The binder covers a patch of β-strand on its target, a TF-B3 domain-containing protein from Salix. An exposed tyrosine lies within the patch, with an acidic loop and several arginines around it.

Target sequence: MEVLMEKILSRTDIERRLAFPTSSRRAFSMLEGETAVYFEATDTIEKKWNFRLSRRSVITGDWLQFVREKGLKVGDKMFMWREEGATGVRYSVRAERQIFRVWVNVQ

The binder is a nanobody of 121 residues, and its starting sequence is: QVQLVESGGGLVQAGGSLRLSCAASGFTLSAYETRWYRQAPGKEREWVAAIFLGSGSTYYADSVKGRFTISRDNAKNTVYLQMNSLKPEDTAVYYCNVAEEDYDGDLREYWGQGTQVTVSA

This is the structural model for those sequences.
């Protein structure tokens, strides 16, 4: 298991695109001439999302649909990780929200 | 004046094939990432496939991998979606889309008007 991102979501993340850690972006291989890659991530209710990760280290694709469907807000915490599965690398996402100073999962 | 026009949709029985076309005018398609999206009645628009500028690397949503192929003909300034082994759940309006990433990483997108694909059982 390798944690790719753990961050508090900013207004820009909620409204436009998700800023992604540069060190974690470099773990994705991009072919010469590619400006981005697509990858599939799975959430905690097993729904799949097609994210686009650019060479500029931002995530787009399904990101804004994910924000809408999960009702994510500024200040929510976002996690992404990868792990070796039976059919190769698997990407997973999870979000948490602080309610009365306790972090709870956003389903 | 930038324009994208989809064509090639229609009614087909399950197991059949269709080839969709996306013709561009007013700009050169090969300079941009081109995508196909689809929208079934009552559902949100979903990404289907992408082809990148330059190398022409392709990506597909899992639901269509192995059945659909995106390709580009630069001489005709046209992108295609070859759809094989069609299923009733592939029924949707199919949209062509081009994207350009700005310096902040935001996508500027241009959409076609769509072409209906209906797959009967």
């Amino acid at each position: 298991m390798e944690v790719l991102m753990e961050k508090i979501l900013s207004r820009t993340d909620i409204e436009r695109r998700l800023a992604f850690p540069t060190s974690s972006r470099r773990a994705f291989s991009m072919l010469e001439g590619e400006t981005a890659v697509y990858f599939e991530a799975t959430d905690t209710i097993e729904k799949k999302w097609n994210f686009r990760l650019s060479r500029r280290s931002v995530i787009t694709g399904d990101w804004l649909q994910f924000v809408r469907e999960k009702g994510l807000k500024v200040g929510d915490k976002m996690f992404m990780w990868r792990e070796e599965g039976a059919t190769g690398v698997r990407y997973s996402v999870r979000a948490e929200r602080q309610i009365f100073r306790v972090w709870v999962n956003v389903q | 004046q930038v324009q994208l026009v989809e064509s090639g949709g229609g009614l087909v029985q399950a197991g059949g094939s269709l080839r969709l076309s996306c013709a561009a005018s007013g700009f050169t398609l090969s300079a941009y990432e081109t995508r196909w999206y689809r929208q079934a009645p009552g559902k949100e628009r979903e990404w289907v496939a992408a082809i990148f500028l330059g190398s022409g690397s392709t990506y597909y949503a899992d639901s269509v991998k192995g059945r659909f192929t995106i390709s580009r003909d630069n001489a005709k300034n046209t992108v295609y979606l070859q759809m094989n082994s069609l299923k009733p759940e592939d029924t949707a309006v199919y949209y062509c889309n081009v994207a350009e990433e700005d310096y902040d990483g935001d996508l500027r997108e241009y959409w076609g008007q769509g072409t209906q694909v209906t797959v009967s059982a």

Every structure and every binding outcome described here comes from computation, and none has been measured. Residues are numbered sequentially along each chain, without an antibody numbering scheme.

In the starting model, binder residues E33, W47, A50, F52 and Y59 gather around target Y38. Acidic side chains meet the arginines: binder E33 pairs with target R52, binder E101 with target R52 and R56, binder D104 and D106 with target R16, and binder E44 with target R68. Each trial makes one replacement in the baseline, the best design up to that point.

## Trial 1: S55D

S55D is expected to weaken binding greatly. This CDR2 serine only grazes target E32 and E34, and with aspartate the binder has no reliable placement. Repulsion between the new carboxylate and those glutamates is a plausible cause. The starting design remains the baseline.

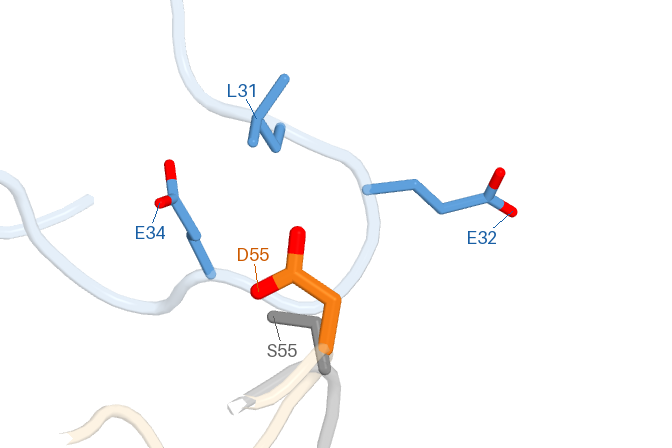
S55D is overlaid on the earlier pose, with the old side chain gray, the new one orange and target L31, E32 and E34 blue. Each close-up shows one of several predicted models, with close polar atoms joined by dashes; the description keeps to bonds found in a majority of the models.

## Trial 2: A31V

Computationally, the binder carrying A31V binds far less favorably than the baseline. A31, in CDR1, has no consistent contact with the target, yet the valine variant cannot be positioned with confidence. The contacts do not explain this result, and alanine stays.

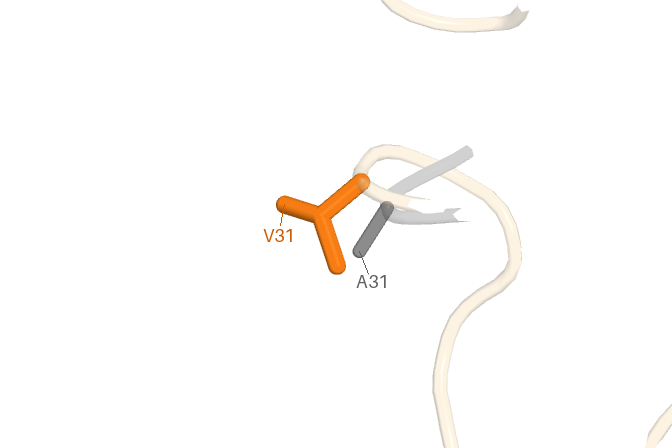
A31V is overlaid on the earlier pose, with no target residue near enough to be drawn.

## Trial 3: Y32N

The predicted effect of Y32N on binding is favorable. The CDR1 tyrosine has no regular partner, whereas asparagine rests against target T35 and forms a hydrogen bond with it. A compact amide, able to donate or accept such bonds, seems to suit this polar loop residue. Y32N joins the baseline.

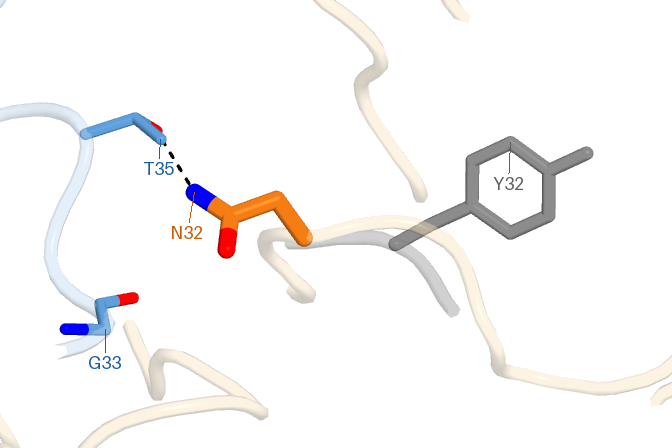
Y32N is shown with target G33 and T35.

## Trial 4: S55D

If S55D were made in the new baseline, binding would probably be severely compromised. The serine lightly brushes the target loop from L31 to E34, and aspartate again leaves the complex uncertain. The repeated result supports the inference that this acidic loop disfavors a nearby negative charge. Serine is kept.

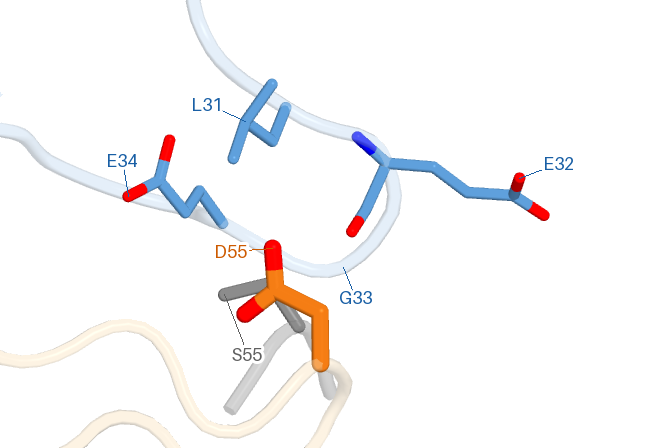
S55D is overlaid on the earlier pose beside target L31, E32, G33 and E34.

## Trial 5: G54Y

G54Y is expected to weaken binding sharply. The CDR2 glycine just reaches target G33, while the tyrosine variant yields no dependable arrangement. There may be no room for a ring so near the target loop, or CDR2 may need the backbone freedom of glycine. The baseline keeps G54.

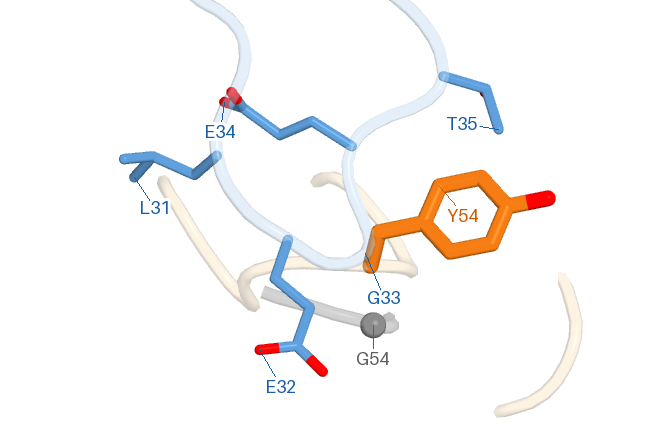
G54Y is overlaid on the earlier pose beside target residues L31 through T35.

## Trial 6: Y59E

In the computation, the binder carrying Y59E binds much less well than the baseline. Y59, in CDR2, lies against target V37 and Y38 and forms a hydrogen bond with target E34. The variant's contacts cannot be assigned, but glutamate presumably gives up the ring's packing while bringing a like charge toward that target glutamate. Tyrosine stays.

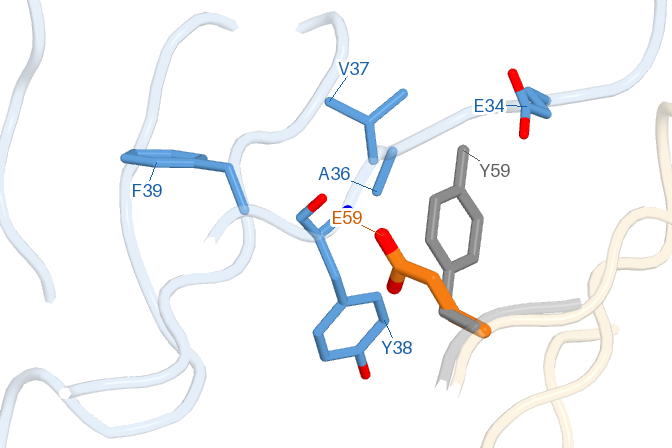
Y59E is overlaid on the earlier pose with target E34 and A36 through F39.

## Trial 7: D104N

The predicted effect of D104N on binding is essentially nil. Although this CDR3 aspartate engages target R16 and R17 in the starting model, it has no stable contact in the present baseline. Asparagine only skims target R17, R56 and V58, and binder N32 loses its hydrogen bond and packing with target T35. The charge at position 104 appears dispensable, but the replacement brings no gain and is not adopted.

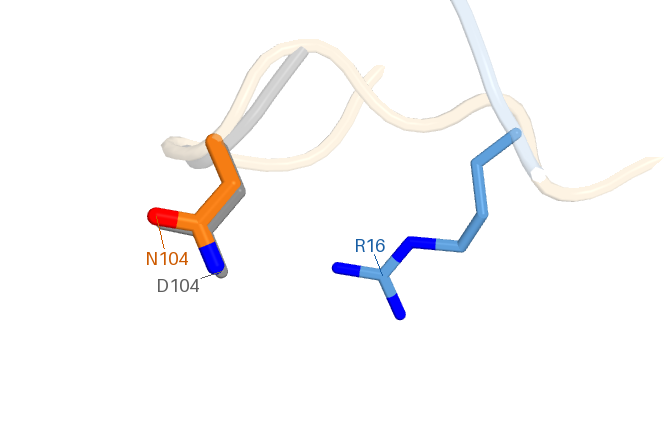
D104N is shown with target R16.

## Trial 8: R35D

If R35D were made, binding would probably be badly compromised. Binder R35, in CDR1, sits close to the like charge of target R52, so an acid might seem a natural partner. The variant nevertheless has no trustworthy binding geometry. The contacts offer no explanation, although the arginine may help organize the binder's own surface. It is retained.

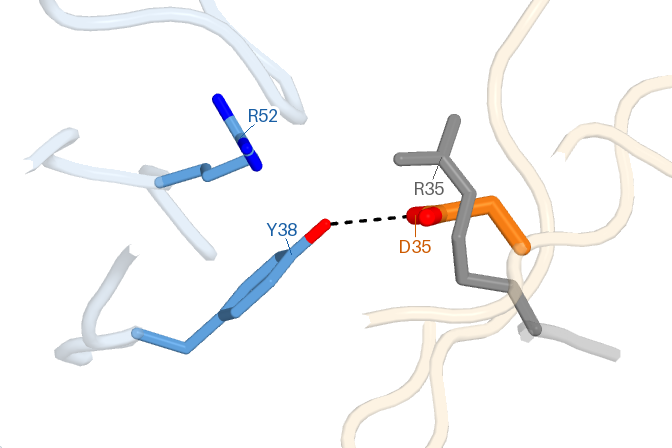
R35D is shown with target Y38 and R52.

## Trial 9: F52W

F52W is expected to weaken binding greatly. The CDR2 phenylalanine fits against target A36 and Y38, and with tryptophan the binder's position becomes uncertain. The larger indole probably exceeds the space available over this strand. The baseline is unchanged.

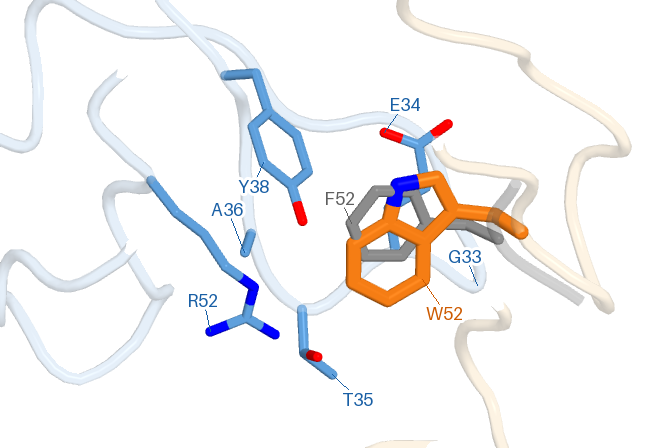
F52W is shown with target G33 through A36, Y38 and R52.

## Trial 10: A50Y

Computationally, the binder carrying A50Y compares very unfavorably with the baseline. The methyl group of this CDR2 alanine touches target Y38, and no convincing complex emerges with tyrosine. A small side chain here likely leaves room for the target's ring, which a second ring would crowd out. Alanine is kept.

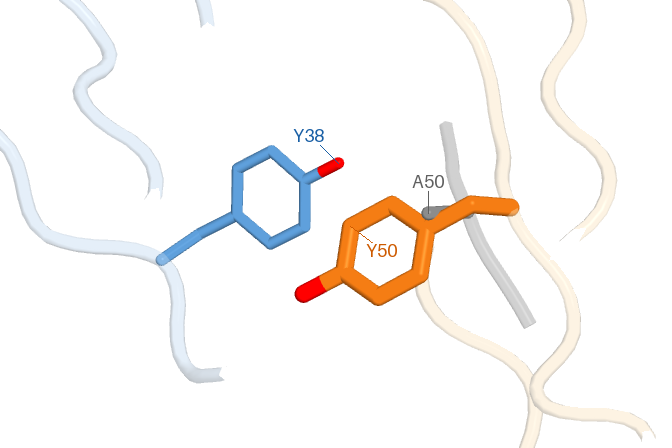
A50Y is shown with target Y38.

## Trial 11: E33D

The predicted effect of E33D on binding is strongly unfavorable. This CDR1 glutamate makes both a hydrogen bond to target Y38 and a salt bridge with target R52. Aspartate keeps the charge, yet the variant cannot be placed reliably. Being one methylene shorter, it may fail to reach both partners. Glutamate stays.

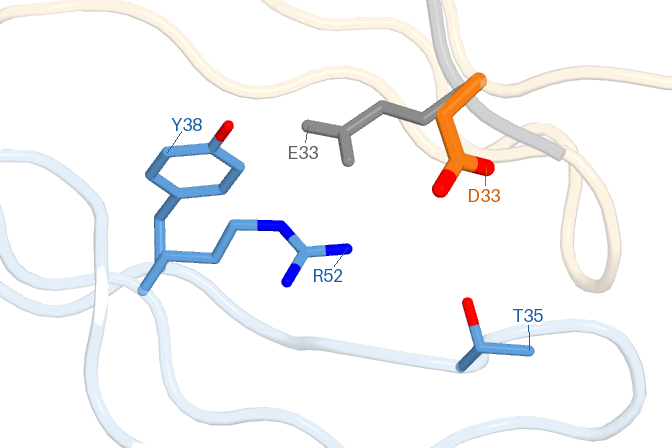
E33D is overlaid on the earlier pose with target T35, Y38 and R52.

## Trial 12: D106N

If D106N were made, binding would probably be little changed. The CDR3 aspartate forms a salt bridge with target R16, and asparagine still leans on that arginine without the charge pairing. Elsewhere, binder E44 gains packing against target Q65, while binder N32 loses its contacts with target T35. The salt bridge may contribute little, or these changes may offset one another. The baseline keeps D106.

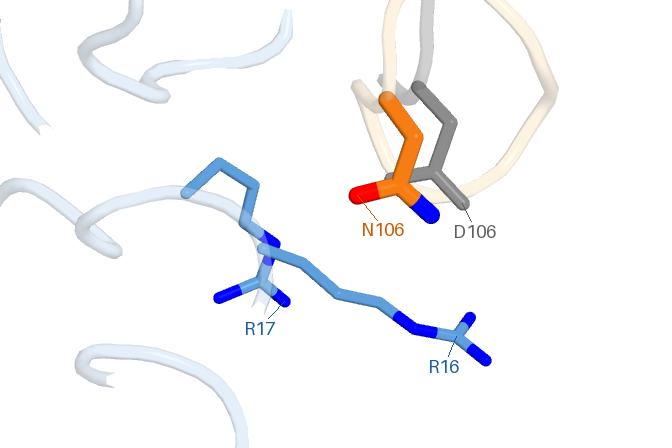
D106N is shown with target R16 and R17.

## Trial 13: F52L

F52L is expected to improve binding. Phenylalanine contacts target A36 and Y38, whereas leucine contacts target E34 and A36. The neighboring binder residue L53 now settles against target T35, while binder N32 loses its contacts with that threonine and binder Y59 loses its hydrogen bond to target E34. Taken with F52W, the result suggests that a smaller hydrophobic side chain lets CDR2 seat better. F52L joins Y32N in the baseline.

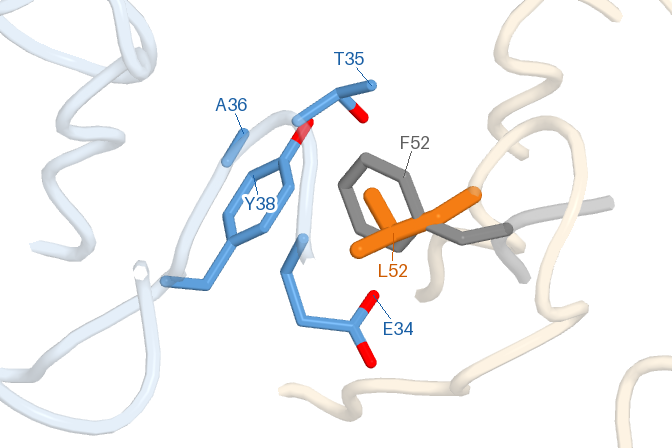
F52L is shown with target E34, T35, A36 and Y38.

## Trial 14: E101W

In the computation, the binder carrying E101W binds far less favorably than the baseline. This CDR3 glutamate pairs with target R52 and forms a hydrogen bond with target S54. Tryptophan leaves the binding mode unresolved, probably because a bulky, neutral ring cannot stand in for a carboxylate at this polar site. Glutamate is retained.

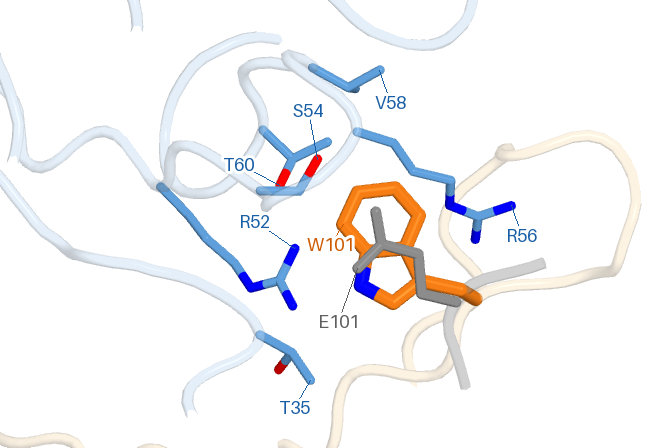
E101W is shown with target T35, R52, S54, R56, V58 and T60.

## Trial 15: R35S

The predicted effect of R35S on binding is strongly unfavorable. Serine removes the positive charge near target R52 without adding a negative one, yet this variant also lacks a credible placement. Since both aspartate and serine fare poorly, the arginine's length or charge may serve a structural role that its target contacts do not reveal. R35 stays.

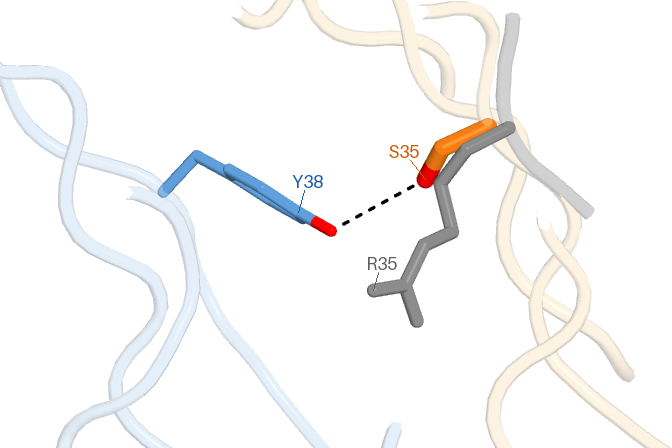
R35S is shown with target Y38.

## Trial 16: Y59T

If Y59T were made, binding would probably be severely compromised. In this baseline the tyrosine still covers target V37 and Y38 but no longer forms a hydrogen bond with target E34. Threonine gives no well-defined complex. Together with Y59E, this points to the broad aromatic surface as the important feature. The replacement is not adopted.

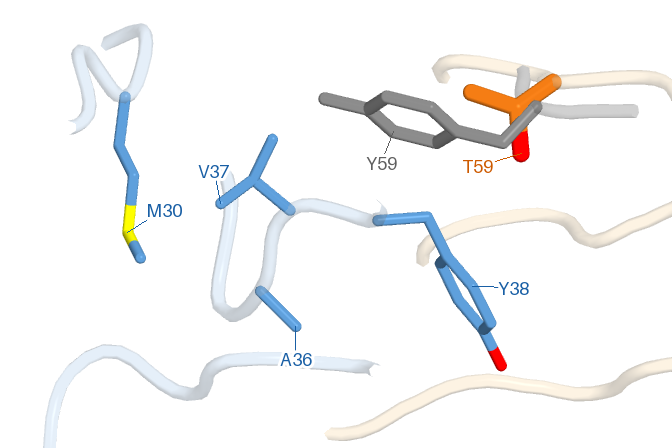
Y59T is shown with target M30, A36, V37 and Y38.

## The resulting design

The best design carries Y32N and F52L. It is predicted to bind far better than the starting nanobody, although confidence in its modelled interface is only moderate.

Final sequence: QVQLVESGGGLVQAGGSLRLSCAASGFTLSANETRWYRQAPGKEREWVAAILLGSGSTYYADSVKGRFTISRDNAKNTVYLQMNSLKPEDTAVYYCNVAEEDYDGDLREYWGQGTQVTVSA

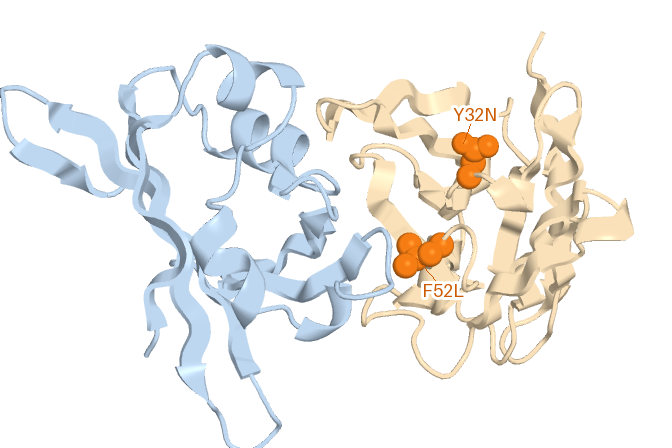
The whole final complex is shown with the target pale blue, the binder pale orange and the side chains changed by Y32N and F52L as orange spheres.

## What the target asks of a binder

The predictions favor a close fit around target Y38, with an aromatic ring at binder position 59 and a small side chain at position 50. Framework W47, which is not varied, also lies against target Y38 and N50. At binder position 52, leucine is preferred to phenylalanine, and tryptophan is strongly disfavored.

Along the acidic target loop, the models favor small, uncharged side chains: glycine at binder position 54 and serine at 55. In the final complex, binder S55 and S57 both form hydrogen bonds with target E34. Asparagine is preferred to tyrosine at binder position 32, but its contact with target T35 does not persist, so that hydrogen bond is an uncertain explanation for the gain.

Among the charge pairs examined, those with target R52 appear to matter most, and the predictions favor glutamate at both binder positions 33 and 101. The aspartate at 104 or at 106 can become asparagine with little computed effect. Binder R35 is favored over both short replacements despite the like charge beside it.

The changes to avoid, on these predictions, are added bulk at binder positions 31, 50, 52 and 54, negative charge at 55, loss of the ring at 59, a shorter side chain at 33 or 35, and a large neutral ring at 101.